# Designing an antibody Fv against a FeoA-like domain

Our target is the ferrous iron transporter FeoA-like domain-containing protein from Acidobacteriota.

Target sequence: MALSQLEIGKVGVVSTLDLPDDVQHHLMHMGFVPEARVIALRRAPAGDPTVYAIDGLEIALRRDTACSIHIRRASDDLEGQP

Starting Fv, with heavy (HC) and light (LC) chains each numbered sequentially: VH: QVQLVQSGAEVKKPGSSVKVSCKASGGSISVDFYSWVRQAPGQGLEWMGWIVAAVNYKNYAQKFQGRVIITADESSNTAYMELNSLKSEDTAVYYCAKLERDDDDDDGYDYPIPLGIWGQGTMVTVSS VL: DIVLTQTPLSLPVSLGDQASISCRSSQSLLDSDGITYLHWYLQKPGQSPKLLIYKVSNRASGVPDRFSGSGSGTDFTLKISRVEAEDLGVYFCSQTDVDPRITFGAGTKLELK

This is the structural model for those sequences.
């Protein structure tokens, strides 16, 4: 699924980025790397951008960027919970 | 059927620190919001902050900024709250509580709604 | 910061009475998603708080239908149609927000006359 589809208050796990190289390298430097955990925190009143937290940082991403970041839901990974 | 079990009561001197634990059972702490709330004797409830362990996302109430440290250990399924530079007015019962999600909303506006699951509370007494 | 003001702070009742508790917010609690995140808790003596009502008017599991919540914007009410002994204690209103702050009212003590 795309990061833009991650529901507010849910945790996702980054799989791949499909962005121009300079944008992609910048986001990876901010912590958007494979297996990184991200939460969607809030959406602006107009519905875009969305604020995410990753690696202890808050970053606002517009939908046209977030739709090119591929994730899975972290809840789907919680098999065999303690 | 998540349950939250907190560490035992503590008596502390002014200027010291306390660290209260909150162990979850029946579910993982990793992706949920866990809050700390305190209540001084005969007083109301006071939110201190929360954590989402999976992303190490923390937020503290302004009153406690610089004195409170909220942490979690996913491997032990335990959340912690540490309060430093204790004063007599920090005498209170300290609760951990989990924000409930709306189970019916697969759209993911299971936005943290109420504090639906509470620990039993931990009495911390600060006296000379 | 949101401030929640509860009235009254103490509410003496007889069993079987109706009771009404008010919670007023310093600003509107209607979120941009069209949902109002205003909740009610009951704390009985010596116990942890328990959720009664969430999102203004929804009763939590196991809560009797004599409890009802209403309101919008800045003004909210919890009503008990017929007070029973098990309803005595302190009632708190609370708000939750995406912008991660949780606020409580000061509480209303429901007690026997």
């Amino acid at each position: 699924m795309a990061l833009s589809q991650l529901e507010i208050g849910k945790v996702g796990v980054v799989s791949t980025l499909d962005l121009p190289d300079d944008v992609q390298h910048h986001l990876m430097h901010m912590g958007f790397v494979p297996e990184a955990r991200v939460i969607a925190l809030r959406r602006a009143p107009a519905g875009d951008p969305t604020v995410y937290a990753i690696d202890g940082l808050e970053i606002a991403l517009r939908r046209d960027t977030a739709c090119s970041i591929h994730i899975r839901r972290a809840s789907d990974d919680l098999e065999g919970q303690p | 059927q998540v349950q939250l079990v907190q560490s035992g009561a503590e008596v502390k001197k002014p200027g010291s620190s306390v660290k209260v634990s909150c162990k979850a059972s029946g579910g993982s702490i990793s992706v949920d919001f866990y809050s700390w709330v305190r209540q001084a004797p005969g007083q109301g409830l006071e939110w201190m902050g929360w954590i989402v362990a999976a992303v190490n996302y923390k937020n503290y109430a302004q009153k406690f900024q610089g004195r409170v440290i909220i942490t979690a250990d996913e491997s032990s399924n335990t959340a912690y709250m540490e309060l430093n530079s204790l004063k007599s007015e920090d005498t209170a019962v300290y609760y951990c509580a989990k924000l409930e999600r709306d189970d019916d909303d697969d759209d993911g506006y299971d936005y943290p709604i109420p504090l639906g699951i509470w620990g039993q509370g931990t009495m911390v007494t600060v006296s000379s | 910061d949101i401030v929640l003001t509860q009235t009254p702070l103490s509410l003496p009742v007889s069993l079987g009475d109706q009771a009404s508790i008010s919670c007023r917010s310093s600003q509107s609690l209607l979120d941009s998603d069209g949902i109002t995140y205003l909740h009610w808790y009951l704390q009985k003596p010596g116990q942890s708080p328990k959720l009664l009502i969430y999102k203004v008017s929804n009763r939590a599991s196991g809560v009797p239908d004599r409890f009802s919540g209403s309101g919008s914007g800045t003004d909210f009410t919890l009503k008990i149609s017929r007070v029973e002994a098990e309803d005595l204690g302190v009632y708190f209103c609370s708000q939750t927000d995406v912008d991660p702050r949780i606020t409580f009212g000061a509480g209303t003590k429901l007690e026997l006359k």

Every structure and outcome here comes from computation, not experiment.

## Design 1: HC F to M at position 33 and D to N at position 107

Given these substitutions, our first design is expected to bind far more weakly than the starting Fv. HC M33 still meets target G9 and I39, and neither side chain at HC 107 has a steady partner. But the pose shifts, perhaps because flexible methionine braces it less well than a ring. We keep the starting Fv.

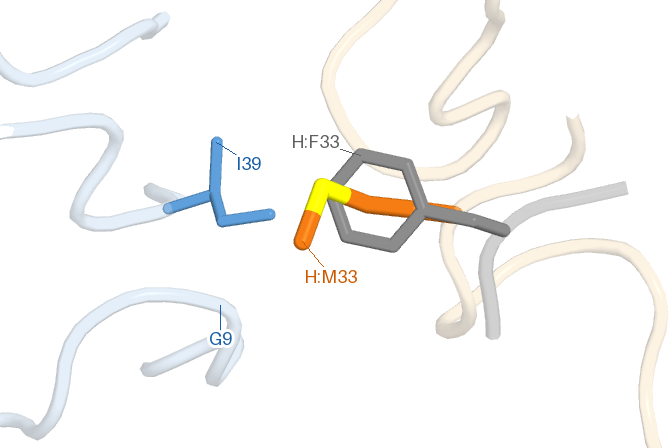
HC F to M at position 33, with the old side chain gray, the new orange, and target G9 and I39 blue. Each close-up shows one of several predicted models, with close polar atoms joined by dashes; only those that persist from model to model count as bonds in the text.

## Design 2: HC V to N at position 31 and R to H at position 101; LC P to H at position 100

Here the predicted change in binding is an increase. HC N31 keeps target V11 and releases L78. HC R101 holds its positive charge close to target K10, so a mostly neutral histidine plausibly eases repulsion. LC H100 hydrogen-bonds to the target's L41 backbone, which proline's side chain cannot do. We can't divide the credit, and all three enter the current lead.

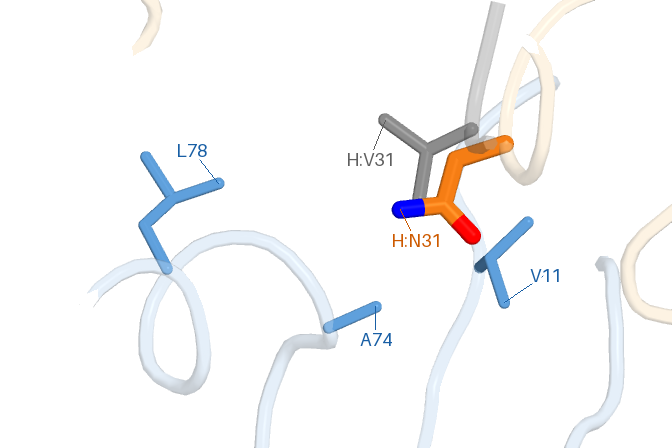
HC V to N at position 31, with target V11, A74 and L78.

## Design 3: HC V to M at position 55

It would seem that methionine leaves predicted affinity far below the current lead's. HC V55 nestles against target R37, V38, I39 and A53, with a backbone-to-backbone hydrogen bond to G56. Methionine keeps those neighbors but loses the bond, and the pose moves. A longer side chain may push the backbones apart.

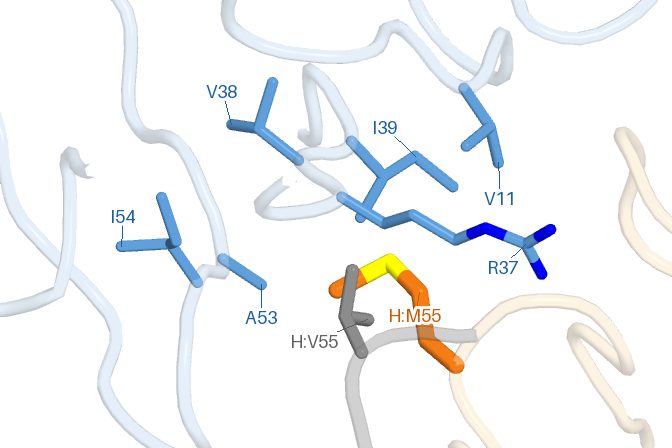
HC V to M at position 55, with target V11, R37, V38, I39, A53 and I54.

## Design 4: HC S to V at position 30 and Y to F at position 109; LC S to T at position 32

This variant is expected to fall short of the current lead. HC 30 still grazes target R37, and LC 32 stays on target P45. But HC 109 trades its contact with target I8 for a brush with E7, and HC A54 loses its backbone hydrogen bond to target R37. Either loss could matter.

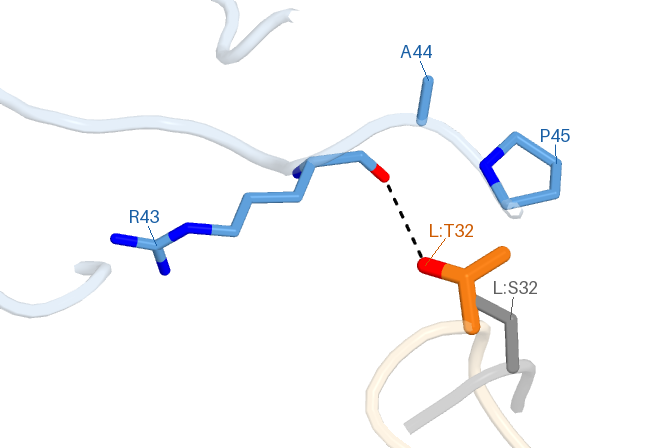
LC S to T at position 32, with target R43, A44 and P45.

## Design 5: HC Y to L at position 57

The computed effect on binding is a gain. Tyrosine touches target L41, A53 and E58, hydrogen-bonding to the last; of these, leucine keeps only L41. Meanwhile, new hydrogen bonds join HC N56 to target D55 and HC H101 to the target's G9 backbone. Perhaps the smaller, nonpolar side chain lets the loops settle. This becomes the current lead.

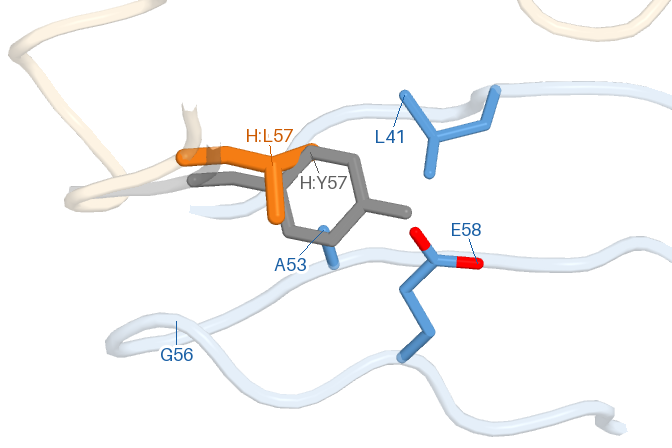
HC Y to L at position 57, with target L41, A53, G56 and E58.

## Design 6: HC V to A at position 55, L to E at position 57 and Y to N at position 109

These substitutions appear to leave modelled affinity much lower. Of valine's partners, HC A55 retains only target I39. HC E57 leaves target L41 and brings a negative charge near target E58, while HC 109 loses its faint touch on target R43. Lost packing and repulsion probably add up.

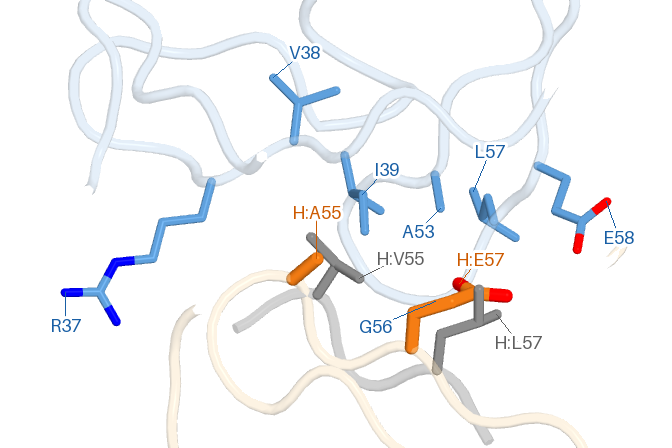
HC V to A at position 55 and L to E at position 57, with target R37, I39, A53 and E58.

## Design 7: HC F to Y at position 33 and V to T at position 55

With this pair, we expect binding far short of the current lead's. No reliable pose emerges, so we cannot read new contacts. Each substitution introduces a hydroxyl where a nonpolar side chain meets target I39. Burying polar groups there may be costly, though we can't blame either alone.

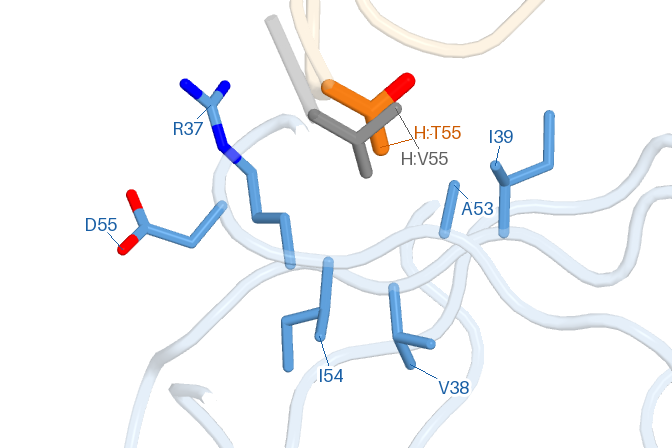
HC V to T at position 55, with target R37, V38, I39 and A53.

## Design 8: HC V to T at position 52; LC S to Q at position 32 and D to N at position 99

The prediction here is a large decrease in binding. HC T52 still meets target I39, now with a more polar side chain, and LC Q32 stays on target P45. At LC 99, a salt bridge to target R42 becomes a neutral hydrogen bond. That lost attraction may contribute, as may HC N31 and HC V55 releasing target V11 and R37, respectively.

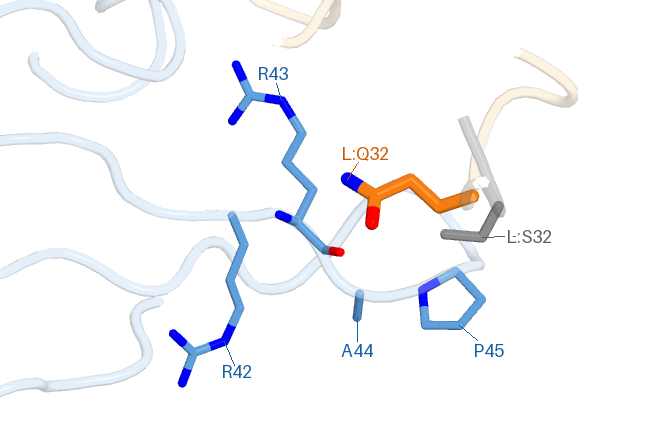
LC S to Q at position 32, with target R42, R43, A44 and P45.

## Design 9: HC F to L at position 33, A to K at position 54 and D to L at position 110

It would seem that this trio leaves predicted affinity far lower. The pose is too uncertain to interpret, but consider what changes. We remove the ring against target I39, put a positive charge where HC A54 meets target R37, and give up HC D110's salt bridge to target K10. Any of these could hurt.

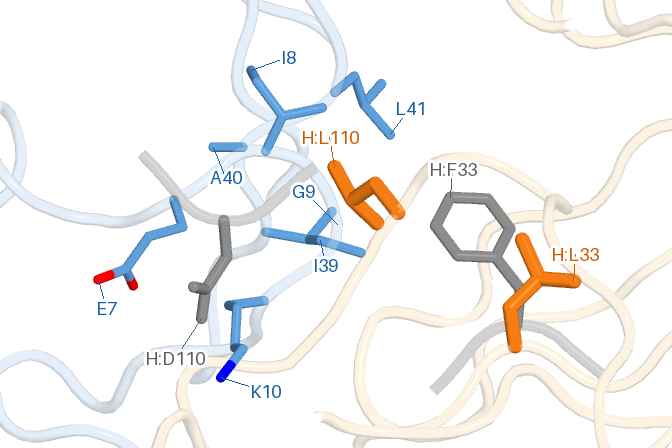
HC D to L at position 110 and F to L at position 33, overlaid on the earlier pose, with target E7, K10 and I39.

## Design 10: LC S to I at position 32, V to W at position 98 and H to M at position 100

This design is expected to trail the current lead. LC I32 stays on target P45, and LC W98 lies against target R42 and R43, where valine only brushes R42. But LC M100 loses the hydrogen bond to the target's L41 backbone, and the extra bulk apparently doesn't compensate.

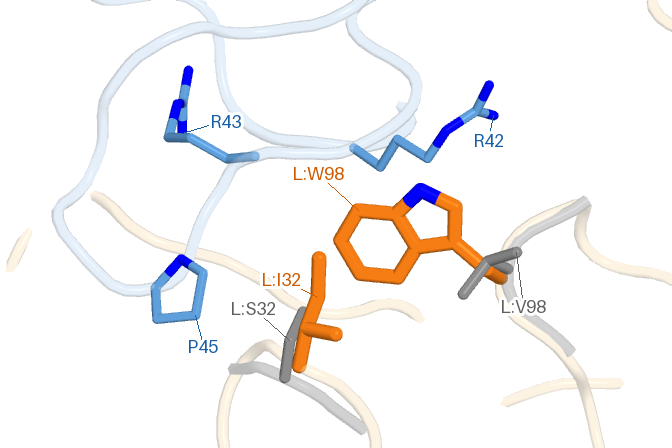
LC S to I at position 32 and V to W at position 98, with target R42, R43 and P45 and the old binder overlaid on the new pose.

## Design 11: HC V to N at position 55

The modelled change in binding is a steep drop, and the complex has no dependable pose. Asparagine is close to valine in size, so polarity or shape is the likelier problem: an amide seems ill suited to the largely nonpolar patch around target V38, I39 and A53.

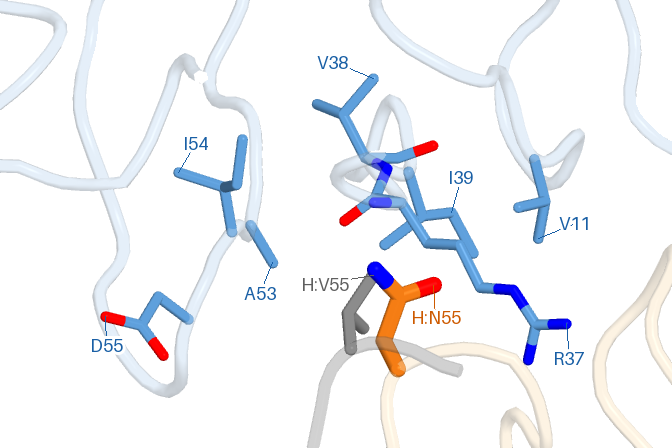
HC V to N at position 55, with target R37, V38, I39 and A53.

## Design 12: HC S to T at position 28 and Y to R at position 111

These substitutions seem to leave predicted affinity higher. Neither old side chain has a steady partner. Now HC T28 skims target L78 and G80, HC R111 skims target I8, and HC P112 meets target G9, although HC N56 loses its bond to target D55. Such modest changes don't clearly explain the gain. Both substitutions join the current lead.

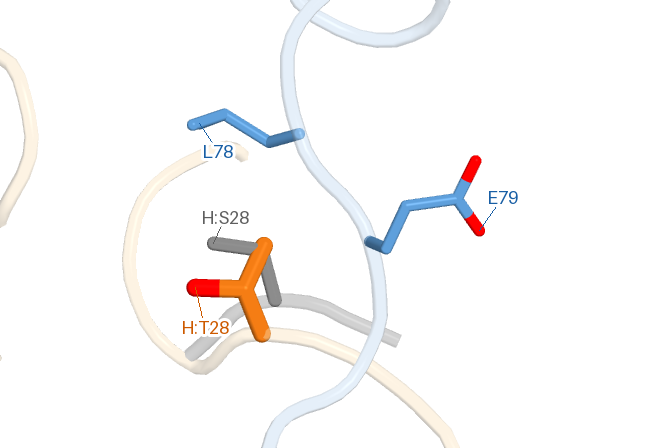
HC S to T at position 28, with target L78 and E79.

## Design 13: HC G to H at position 108; LC S to W at position 32

Given this pair, the variant is expected to roughly equal the current lead. HC 108 exchanges a backbone hydrogen bond with target I8 for a hydrogen bond to E7. LC W32 extends from target P45 onto A46 and G47. Gains and losses may cancel, and we adopt neither substitution.

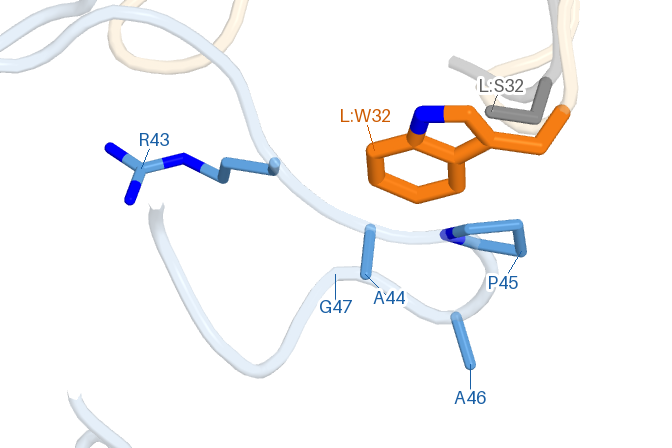
LC S to W at position 32, with target P45, A46 and G47.

## Design 14: HC T to F at position 28 and N to Y at position 56; LC H to L at position 100

Computed binding falls sharply. The new rings do find partners: HC F28 reaches target Q81 and P82, and HC Y56 meets target D55. Yet LC 100 loses its bond to target L41, HC A54 loses its bond to target R37, and both HC N31 and HC A54 leave target V11. Peripheral contacts seem a poor trade for these.

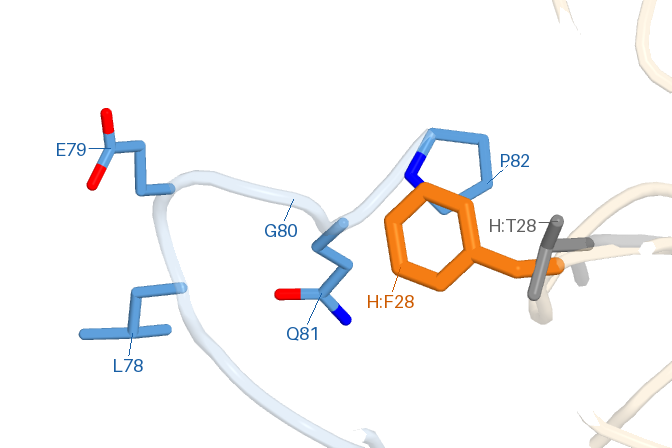
HC T to F at position 28, with target L78, G80, Q81 and P82.

## Design 15: HC N to D at position 31 and L to H at position 57; LC H to L at position 100

It would seem that these leave modelled affinity far lower. HC D31 keeps target V11, and HC H57 reaches target A53 and hydrogen-bonds to E58, much as tyrosine does. But HC V55 loses target A53, and LC L100 merely grazes target L41. Every design that replaces LC H100 ranks lower, though always with other substitutions present.

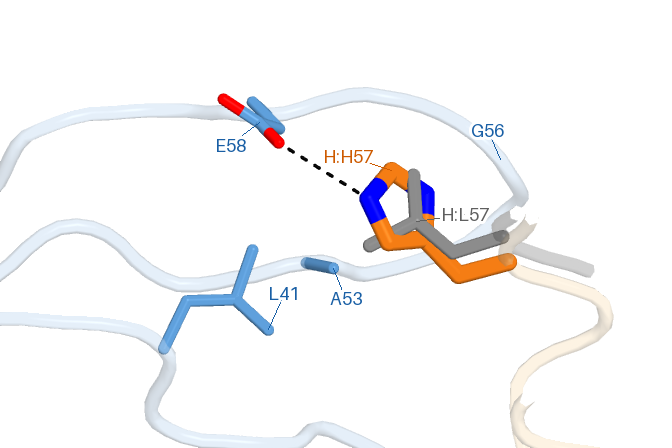
HC L to H at position 57, with target L41, A53, G56 and E58.

## Design 16: HC S to P at position 30 and A to P at position 54

With these prolines, binding is expected to fall short of the current lead's. HC 30 shifts its light touch from target R37 to L78. HC P54 stays against target R37 but loses the backbone hydrogen bond, and both it and HC N31 lose target V11. Proline's rigidity may distort these loops.

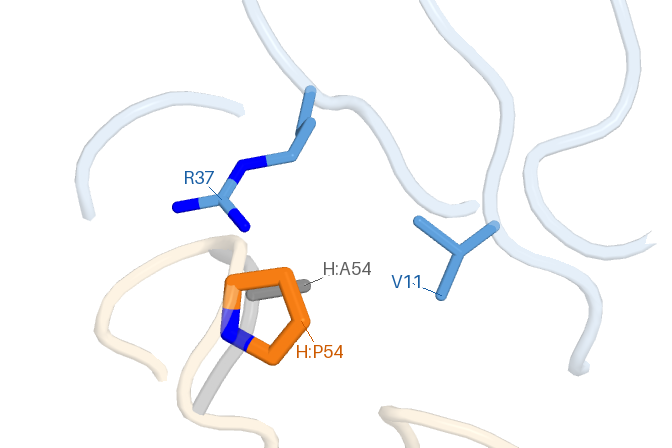
HC A to P at position 54, with target V11 and R37.

## Design 17: HC T to S at position 28, N to D at position 31 and H to S at position 101

The predicted change in binding is a decrease. HC D31 gains target A74 and a salt bridge to R37, but HC A54 loses its own bond to that arginine, possibly through competition. The smaller serines also reach less: HC S28 loses target G80, and HC S101 loses target G9.

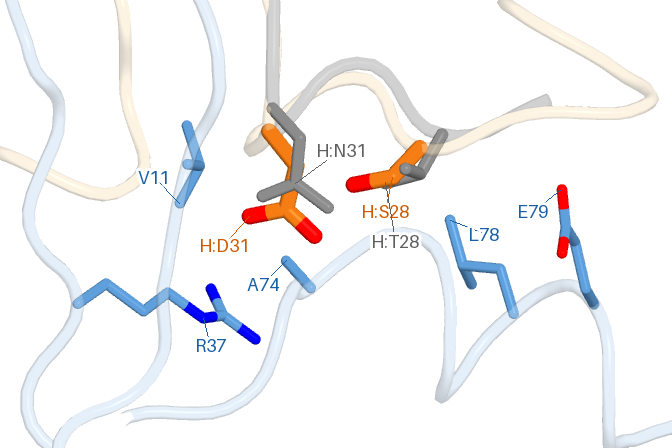
HC N to D at position 31 and T to S at position 28, with target V11, R37, A74 and L78.

## Design 18: HC V to L at position 55

Leucine appears to leave predicted affinity lower. It keeps target V38 and I39 and adds V11, but gives up R37, A53 and the backbone bond to G56. As with methionine, being nonpolar seems insufficient without valine's compact shape.

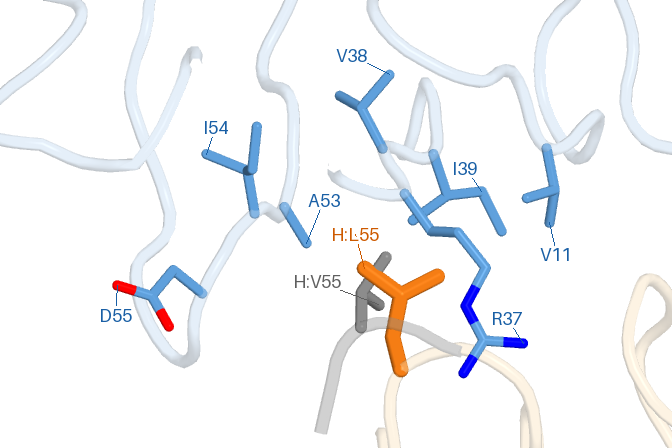
HC V to L at position 55, with target V11, R37, V38, I39 and A53.

## What this target wants from a binder

Our best is design 12, which also carries the substitutions of designs 2 and 5. It is predicted to bind far better than the starting Fv, with a confidently modelled interface.

Final sequence: VH: QVQLVQSGAEVKKPGSSVKVSCKASGGTISNDFYSWVRQAPGQGLEWMGWIVAAVNLKNYAQKFQGRVIITADESSNTAYMELNSLKSEDTAVYYCAKLEHDDDDDDGYDRPIPLGIWGQGTMVTVSS VL: DIVLTQTPLSLPVSLGDQASISCRSSQSLLDSDGITYLHWYLQKPGQSPKLLIYKVSNRASGVPDRFSGSGSGTDFTLKISRVEAEDLGVYFCSQTDVDHRITFGAGTKLELK

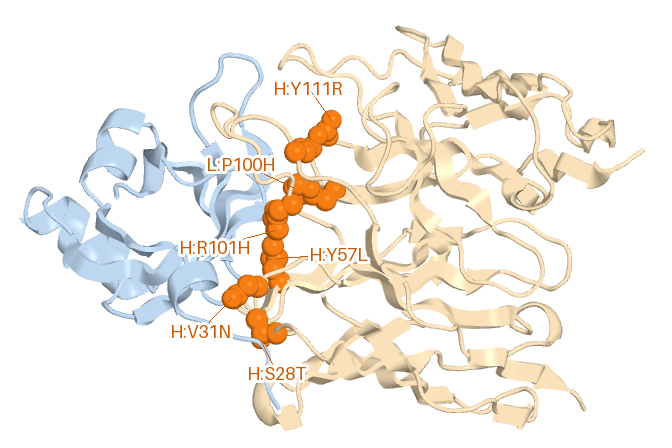
The final complex, with the target pale blue, the binder pale orange, and side chains that differ from the start as orange spheres.

The predictions favor a nonpolar center, with HC F33, V52 and V55 around target I39. Valine at HC 55 has the clearest support, since longer and polar replacements both lower predicted binding on their own. Nearby, they favor a small HC A54 against target V11 and R37, and leucine over tyrosine at HC 57, against target L41.

Around that center, the favored design makes hydrogen bonds involving backbone atoms: HC A54 to target R37, HC V55 to target G56, HC G108 to target I8, and LC H100 to target L41. The acidic HC E74 and LC D99 pair with target R37 and R42, respectively, while a mostly neutral HC H101 sits beside target K10.

With less certainty, because these substitutions come in groups, the predictions argue against polar groups around target I39, like charges near target K10, R37 or E58, and added bulk at the rim when it comes with the loss of those hydrogen bonds.